# Engineering an antibody Fv against a small ubiquitin-related modifier

The target is the small ubiquitin-related modifier of Parelaphostrongylus tenuis: MADNDNGAPAAADAAVKYIKLKVVSQDSNVVKFRVRNRMAMSKLKRSYADRTGVAVSSLRFIFDGRPIRDDDTPETLDLQDDDMIEVYQEQLEGRQ

The starting Fv is: VH: EVQLVESGGGLIQPGGSLRLSCAASGLTLSDYTMSWVRQAPGKGLEWVSVLIWERIKFYAGSVKGRFTISRDNSKNTLYLQMNSLRAEDTAVYYCARKIDRKRPYVWGQGTTVTVSS VL: DIQMTQSPSSLSASVGDRVTITCRASQSVSNYLNWYQQKPGKAPKLLIYAGSTLQSGVPSRFSGSGSGTDFTLTISSLQPEDFATYYCQQSGAFHMWTFGPGTKVDIK

This is the structural model for those sequences.
């Protein structure tokens, strides 16, 4: 049984809308989040960084081919339940 | 109106180099994941390369080490530098924006590269 | 890599026919599956995205269904302008698009 980690307990779902999101890395690891529709995405980014042990500043979060900004919300991105967010760890490419 | 216009194709001998350009209007390229896709004569569509954000780049195995994707934000133009060209690189090359739910998918009209041995 | 297959590779049909084209992915792509139409000498045109969502301006005779590994494009009543090659394309492997080999729809 999973209570939500990013807000009110499951019973509050009836009064406050939450959506489930999947954050997927290139190696196919998935971290699931339950977020409020108006929650700033910076919170999701920091929670992901904390869980994976990587500095948040090195991570790039992409939804539908576009970068997610810190002040974006599920509402401004029109995120739906079970939507997938791509995450990359940015590394500078050497000259080729 | 969103428009992507490819240019720089032509006839080249094996081992040669070409630089393809994709000029964008109505679309700021740095806001989107951008790709090159090609189609050999009589064949299907093949993904070639993708540029994500500023510097995150990936390539199909068949072109890795020979092709380089890049972007000049001041000219709003995507590039594909193609080195060590082979006959199998003969194709129409399209630049394309990755599909999202809020904005229509956009393809250019393509530019033709012919590598004749 | 995700391998994409399409069936049939080609078909002949008459105006008014119901046409069904299938696409299979070697592993699940959830609903991240697109359908394109391409006519000779033209760039591909998006018909269906996210498995079943009709792109704006595309006639309602086109529909898509499926999720996971098995997907279907249906043309309910084939029109003269629908003779073309149709491609499926997965975007579930988030940076590496893979296209099916195509299905050519010809006039009978």
């Amino acid at each position: 049984m999973a209570d939500n980690d990013n807000g009110a307990p499951a019973a509050a779902d009836a009064a406050v809308k939450y959506i489930k999101l999947k954050v997927v890395s290139q190696d196919s690891n998935v971290v699931k989040f339950r977020v409020r529709n108006r929650m700033a995405m910076s919170k999701l980014k920091r929670s992901y960084a904390d869980r994976t042990g990587v500095a948040v500043s090195s991570l790039r979060f992409i939804f539908d081919g576009r970068p997610i900004r810190d002040d974006d919300t599920p509402e401004t991105l029109d995120l739906q339940d079970d939507d997938m967010i791509e995450v990359y760890q940015e590394q500078l490419e050497g000259r080729q | 109106e969103v428009q992507l216009v490819e240019s720089g194709g032509g006839l080249i001998q094996p081992g040669g180099s070409l630089r393809l350009s994709c000029a964008a209007s109505g679309l700021t390229l740095s806001d989107y994941t951008m790709s090159w896709v090609r189609q050999a004569p009589g064949k299907g569509l093949e993904w070639v390369s993708v540029l994500i954000w500023e510097r995150i780049k990936f390539y199909a195995g068949s072109v890795k080490g020979r092709f380089t994707i890049s972007r000049d934000n001041s000219k709003n133009t995507l590039y594909l530098q193609m080195n060590s060209l082979r006959a199998e690189d003969t194709a129409v090359y399209y630049c394309a924006r990755k599909i999202d739910r809020k904005r229509p998918y956009v393809w250019g009209q393509g530019t033709t590269v012919t590598v004749s041995s | 890599d995700i391998q994409m297959t399409q069936s049939p590779s080609s078909l002949s049909a008459s105006v008014g026919d119901r046409v069904t084209i299938t696409c299979r992915a070697s592993q699940s792509v959830s609903n991240y599956l697109n359908w394109y139409q391409q006519k000779p000498g033209k760039a591909p045109k998006l018909l269906i995205y996210a498995g079943s969502t009709l792109q704006s301006g595309v006639p309602s005779r086109f529909s898509g269904s499926g999720s996971g590994t098995d997907f279907t494009l249906t043309i309910s009543s084939l029109q003269p302008e629908d003779f073309a090659t149709y491609y499926c394309q997965q975007s579930g492997a988030f940076h590496m698009w893979t296209f099916g080999p195509g299905t050519k729809v010809d006039i009978k």

The site spans target strands bearing Val24, Arg60, Ile62, Met84, Glu86 and Tyr88, and neighboring loops that include Asp64, Gly65 and Arg66. Numbering is sequential along each chain, and binder residues are labeled heavy-chain or light-chain. All structures and binding effects here come from calculation, not experiment.

## 1. Heavy-chain W53D and R55K

In CDR-H2, Trp53 rests against target Arg60, Ile62 and Pro67, and Arg55 against Leu92. The design outperforms the start in silico and becomes the running best. Asp53 forms a salt bridge with target Arg60, and Lys55 with Glu90. Complementary charge probably repays the lost aromatic packing.

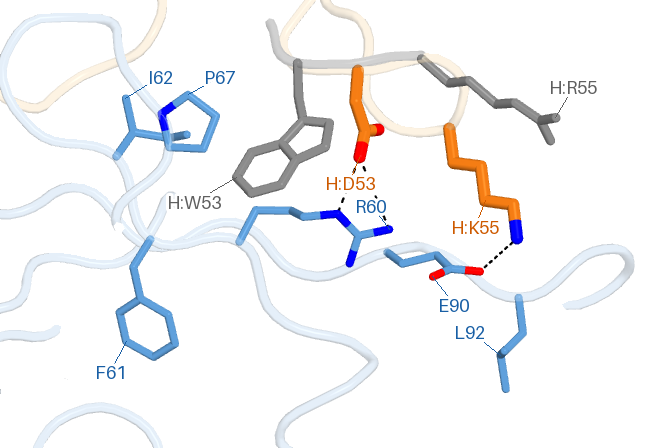
Heavy-chain W53D and R55K near target Arg60 and Glu90, with old side chains gray, new ones orange and target residues blue. Dashes in these pictures mark polar contacts in a single prediction; the text counts only contacts that most of the models share.

## 2. Heavy-chain R101K, light-chain Y32L

Heavy-chain Arg101 pairs with target Asp83 and hydrogen-bonds to Asp64; light-chain Tyr32 lies against Met84 and bonds to its backbone. The score is essentially unchanged, so the running best stands. Lys101 preserves the salt bridge, while Leu32 only grazes Met84, suggesting that the charge matters more than the tyrosine.

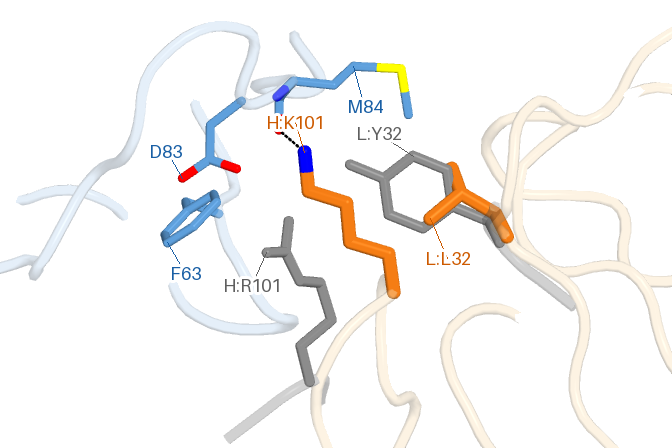
Heavy-chain R101K and light-chain Y32L with target Phe63, Asp83 and Met84.

## 3. Heavy-chain Y32E and K102L, light-chain A93M

Heavy-chain Tyr32 contacts target Arg66, heavy-chain Lys102 pairs with Asp78, and light-chain Ala93 touches Val24, Met84 and Glu86. The combination is computed to be unfavorable. Glu32 gains a salt bridge to Arg66, but Leu102 forfeits the one to Asp78, and Met93 no longer meets Glu86. The losses apparently outweigh the gain.

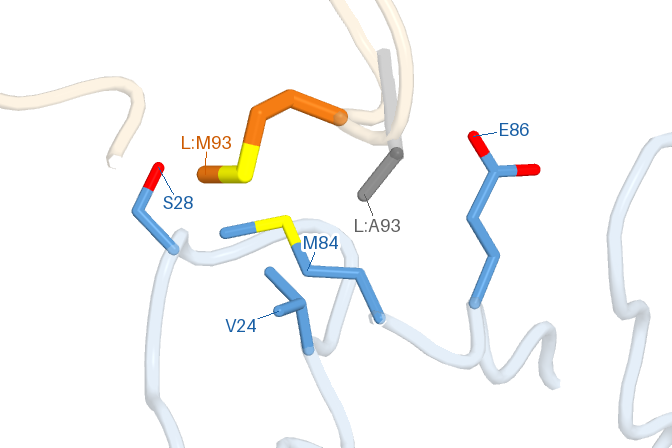
Light-chain A93M beside target Val24, Met84 and Glu86.

## 4. Light-chain G92I, A93L and F94L

In CDR-L3, Gly92 scarcely reaches target Glu86, Ala93 touches Val24, Met84 and Glu86, and Phe94 meets Val24 and Ser28. This design is expected to be a much stronger binder and becomes the running best.

Ile92 now covers target Met84, and Leu93 contacts Val24 and Glu86. Leu94 settles against Ile62, Glu86 and Tyr88, its backbone hydrogen-bonding to the latter two. Aliphatic side chains plausibly seat the loop better on these strands, though no single mutation can be credited.

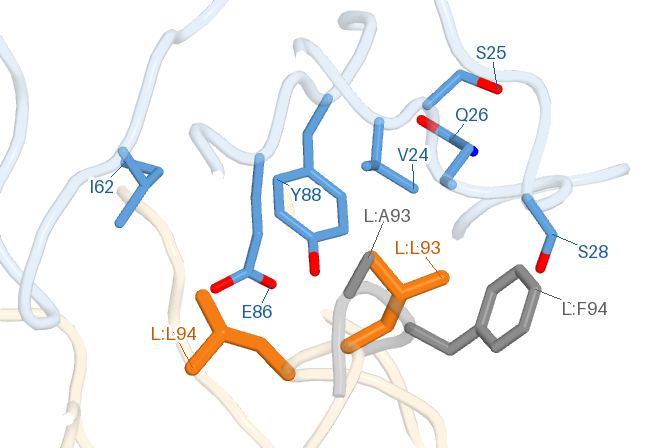
Light-chain F94L and A93L among target Val24, Ile62, Glu86 and Tyr88.

## 5. Heavy-chain Y32L and F58Y

Tyr32 leans on target Arg66, and Phe58 on Tyr88. The pair is far inferior by the score. Both contacts survive and Tyr58 adds a hydrogen bond to target Gln26, but heavy-chain Thr33 loses Ile62 and heavy-chain Lys98 loses Gly65. These small changes hardly explain so large a drop.

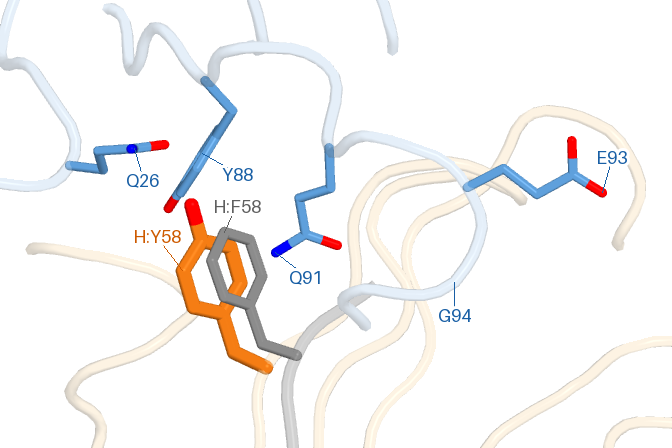
Heavy-chain F58Y near target Gln26 and Tyr88.

## 6. Heavy-chain I52Y and K98Y

Ile52 contacts target Ile62 and Tyr88, while Lys98 touches Gly65 and pairs with Glu86. The design underperforms badly in silico. Tyr52 trades Tyr88 for Gly65, and Tyr98 hydrogen-bonds to Asp64 but cannot replace the salt bridge. The pose shifts, breaking the backbone bond between heavy-chain Thr33 and target Gly65, perhaps because the rings are too bulky.

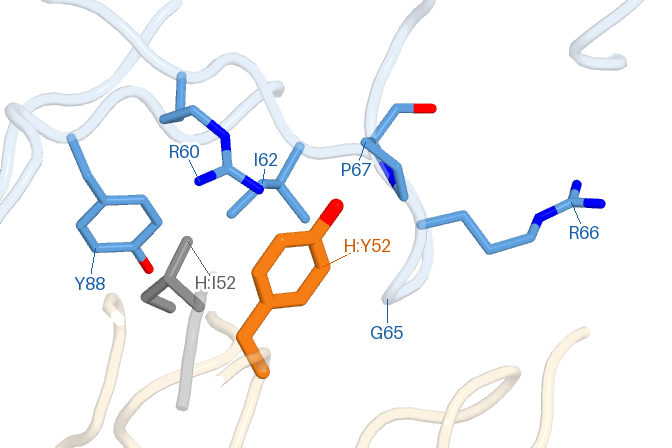
Heavy-chain I52Y with target Ile62, Gly65 and Tyr88.

## 7. Heavy-chain K55S and I56Y

Lys55 pairs with target Glu90, and Ile56 nestles among Arg60, Tyr88, Gln89 and Glu90. A much weaker binder is expected. The complex cannot be modelled reliably, so the new contacts are unknown. Crowding by tyrosine is one possible cause.

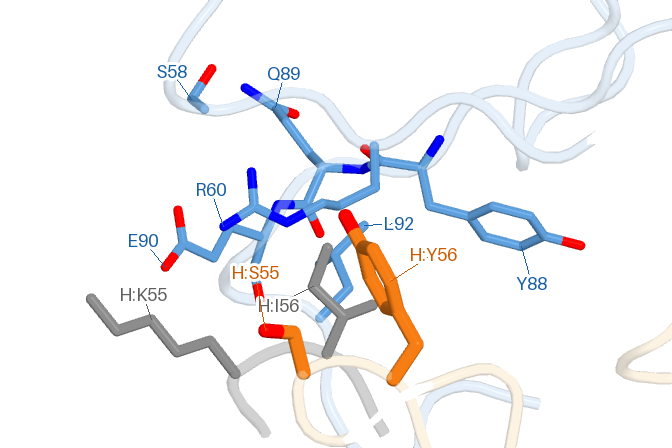
Heavy-chain K55S and I56Y near target Arg60, Tyr88 and Glu90.

## 8. Heavy-chain K102Y, light-chain H95Q

Heavy-chain Lys102 now only brushes target Asp78 and Gln80. Light-chain His95 contacts Gln26 and Tyr88 and bonds to the Gln26 backbone. The design is inferior by the score. Gln95 reproduces those contacts, whereas Tyr102 finds no stable partner and heavy-chain Lys98 loses target Gly65. Removing positive charge near an acidic loop may be the cost.

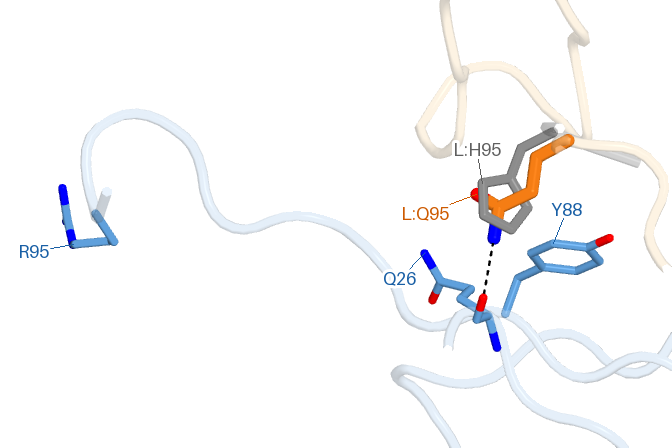
Light-chain H95Q beside target Gln26 and Tyr88.

## 9. Heavy-chain D31G and R103L

Asp31 skims target Gly65, Arg66 and Pro67, and Arg103 has no persistent partner. The mutations are computed to be strongly unfavorable. The replacements are just as detached, and packing elsewhere shows both gains and losses. Direct contacts leave the result unexplained; the original residues may support loop shape.

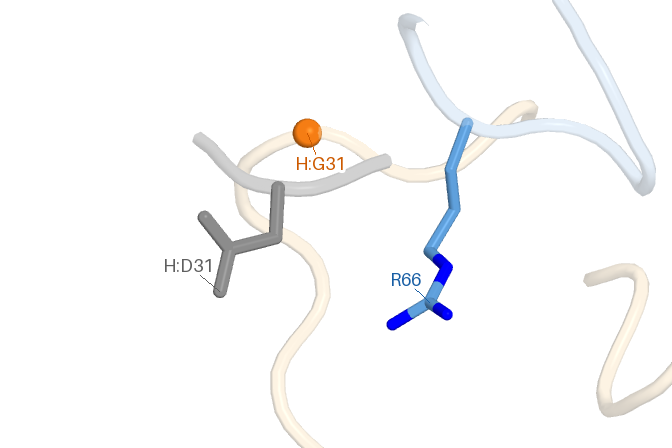
Heavy-chain D31G near target Arg66.

## 10. Heavy-chain F58L, light-chain L94T

Heavy-chain Phe58 touches target Tyr88. Light-chain Leu94 contacts Ile62, Glu86 and Tyr88, with backbone bonds to the last two. The design performs about equally in silico, leaving the running best in place. Leu58 still reaches Tyr88. Thr94 keeps the backbone bond to Glu86 and adds a side-chain bond to it, which may offset its lost contacts.

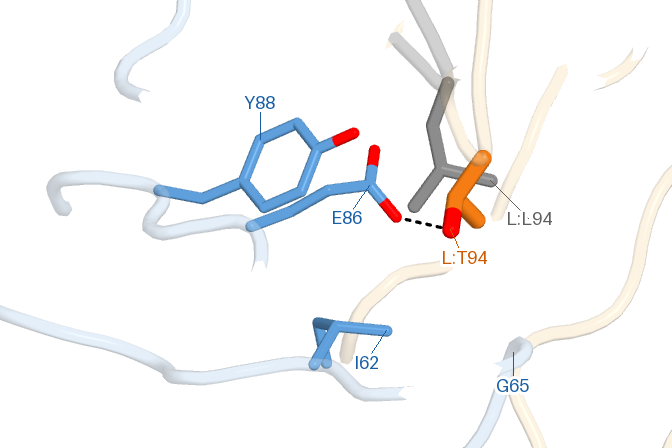
Light-chain L94T with target Ile62, Glu86 and Tyr88.

## 11. Heavy-chain K102L, light-chain I92S

Heavy-chain Lys102 lies at the fringe of target Asp78 and Gln80, and light-chain Ile92 covers Met84. This design is expected to be a weaker binder. Leu102 makes no lasting contact, Ser92 hardly reaches Met84, and light-chain Leu93 loses Val24 and Glu86. Reduced nonpolar burial and lost charge could both contribute.

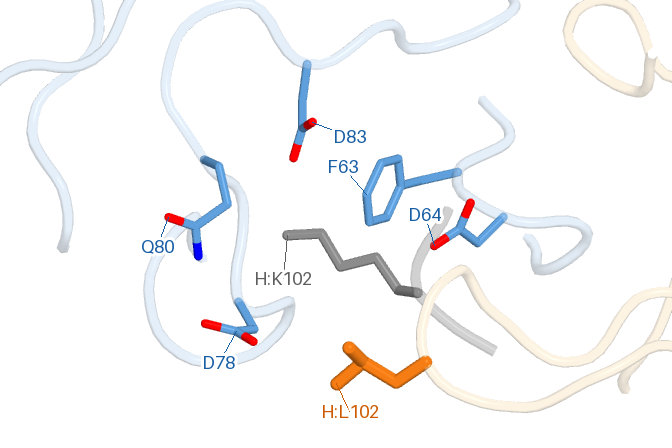
Heavy-chain K102L near target Asp64, Asp78 and Gln80.

## 12. Heavy-chain T33N and K102H, light-chain I92H

Heavy-chain Thr33 touches target Ile62 and bonds to the Gly65 backbone through both side chain and backbone. Heavy-chain Lys102 grazes Asp78 and Gln80, and light-chain Ile92 contacts Met84. The design underperforms in silico.

His92 retains Met84 and His102 remains peripheral, but Asn33 keeps only the side-chain bond to Gly65. Heavy-chain Lys98 also switches its salt bridge from target Glu86 to Asp64. Disturbing these polar links is a plausible cause.

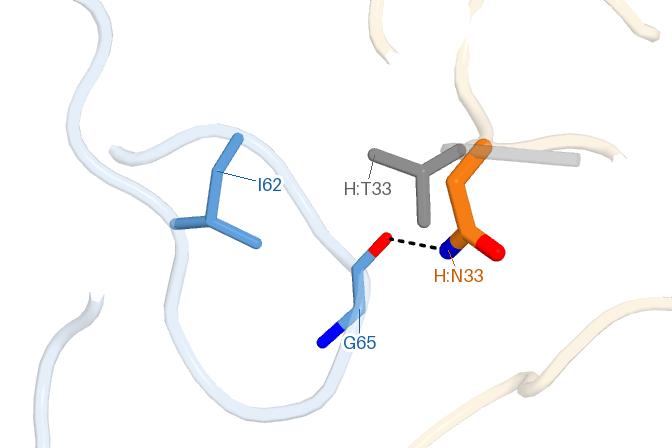
Heavy-chain T33N beside target Ile62 and Gly65.

## 13. Heavy-chain T33A and D100E

Thr33 contacts target Ile62 and hydrogen-bonds to Gly65, while Asp100 sits against the like-charged Asp64. The design is superior by the score and becomes the running best.

Ala33 retains the backbone bond to Gly65, suggesting that the threonine hydroxyl is dispensable. Glu100, one methylene longer, reaches target Arg66, probably exchanging repulsion for a salt bridge. Heavy-chain Lys55 gives up its salt bridge to Glu90, while it and heavy-chain Lys57 gain backbone bonds to target Gln91.

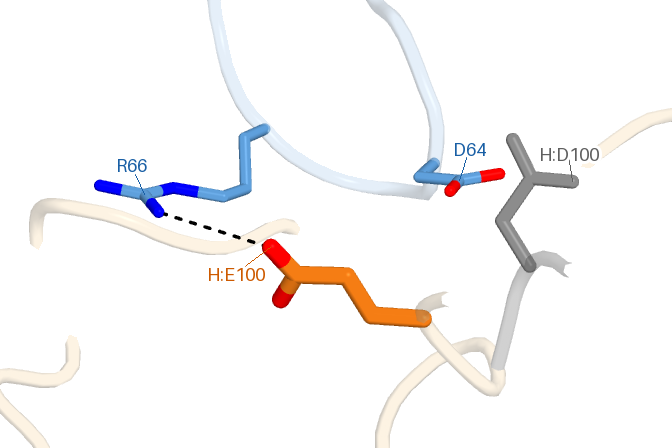
Heavy-chain D100E with target Asp64 and Arg66.

## 14. Heavy-chain D31N and R101Y, light-chain Y32W

Heavy-chain Asp31 skims target residues Gly65 to Pro67. Heavy-chain Arg101 pairs with Asp83 and bonds to Asp64 and Asp78, and light-chain Tyr32 contacts Met84. These mutations are computed to be very unfavorable.

Asn31 and Trp32 behave like their predecessors, but Tyr101 offers only a hydrogen bond to Asp83. Heavy-chain Lys102 also loses a salt bridge to target Asp78. Since lysine is tolerated at 101, the missing charge is a likely contributor.

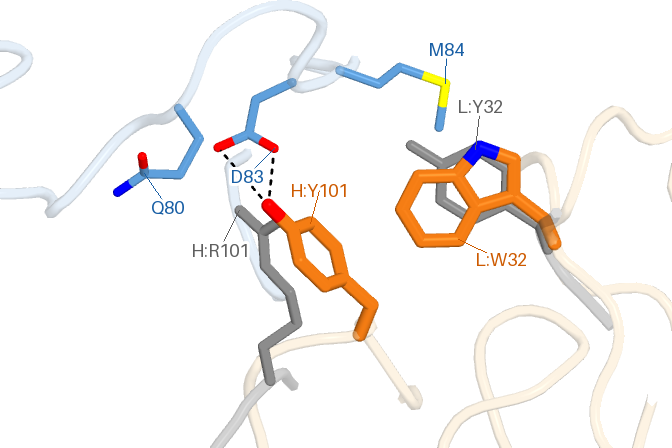
Heavy-chain R101Y and light-chain Y32W near target Asp83 and Met84.

## 15. Heavy-chain K98Y, light-chain L93E

Heavy-chain Lys98 touches target Asp64 and Gly65 and pairs with Glu86; light-chain Leu93 contacts Val24 and Glu86. The result is expected to be a far weaker binder. Tyr98 keeps the packing without the salt bridge, and Glu93 loses Val24. Removing a cation and adding an anion near Glu86 probably compound each other.

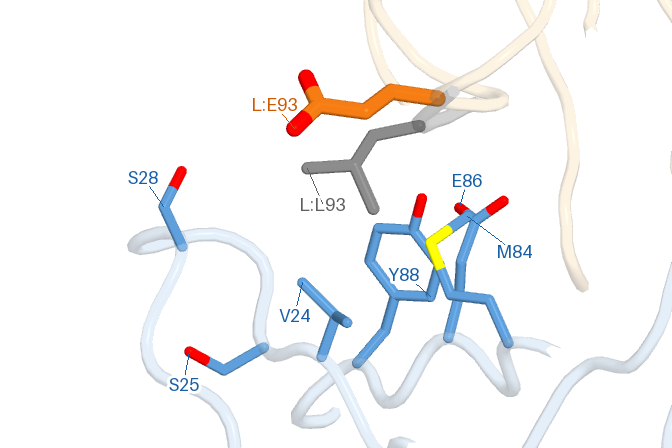
Light-chain L93E near target Val24, Ser28 and Glu86.

## 16. Heavy-chain I52T, K55R and K57N

Ile52 contacts target Ile62 and Tyr88, Lys55 touches Glu90, and both Lys55 and Lys57 make backbone bonds to Gln91. The design underperforms by a wide margin in silico. The pose shifts, Thr52 loses Tyr88, and both Gln91 bonds disappear. Arg55 pairs with Glu90 but approaches the like-charged Arg60. Poorer packing and repulsion may share the blame.

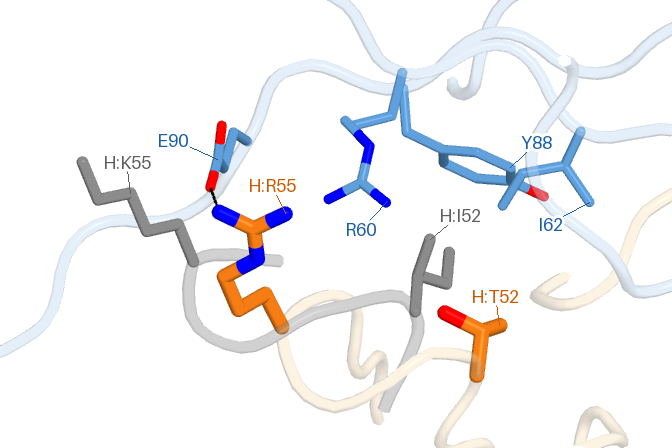
Heavy-chain I52T and K55R among target Arg60, Ile62, Tyr88 and Glu90.

## The final design

Design 13 is the overall best, far superior to the start by the score. It carries heavy-chain T33A, W53D, R55K and D100E, and light-chain G92I, A93L and F94L.

Its sequences are: VH: EVQLVESGGGLIQPGGSLRLSCAASGLTLSDYAMSWVRQAPGKGLEWVSVLIDEKIKFYAGSVKGRFTISRDNSKNTLYLQMNSLRAEDTAVYYCARKIERKRPYVWGQGTTVTVSS VL: DIQMTQSPSSLSASVGDRVTITCRASQSVSNYLNWYQQKPGKAPKLLIYAGSTLQSGVPSRFSGSGSGTDFTLTISSLQPEDFATYYCQQSILLHMWTFGPGTKVDIK

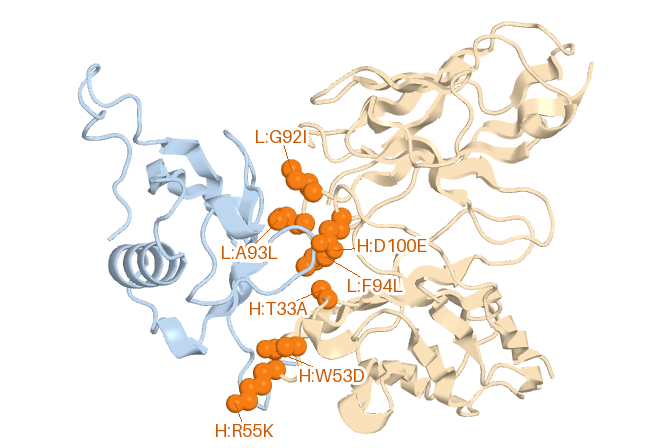
The final complex, with the target pale blue, the binder pale orange and side chains that differ from the start as orange spheres.

## What this target wants

The predictions favor aliphatic side chains over the target's strands: light-chain Ile92 on Met84, light-chain Leu93 on Val24, and heavy-chain Ile52 and Ile56 against Tyr88. Light-chain 94 accepts leucine or threonine, both making a backbone bond to target Glu86. Heavy-chain 33 seems to need a small residue that preserves the backbone bond to target Gly65.

They also favor matched charges. Heavy-chain Asp53 and Glu100 face target Arg60 and Arg66, while cations at heavy-chain 98, 101 and 102 face target Glu86, Asp83 and Asp78.

The modelled results argue against neutralizing those cations, placing tyrosine at heavy-chain 52 or 56, putting an acid at light-chain 93, or assuming that residues with little target contact are free to change. Because mutations are tested in groups, each single-position preference remains an inference.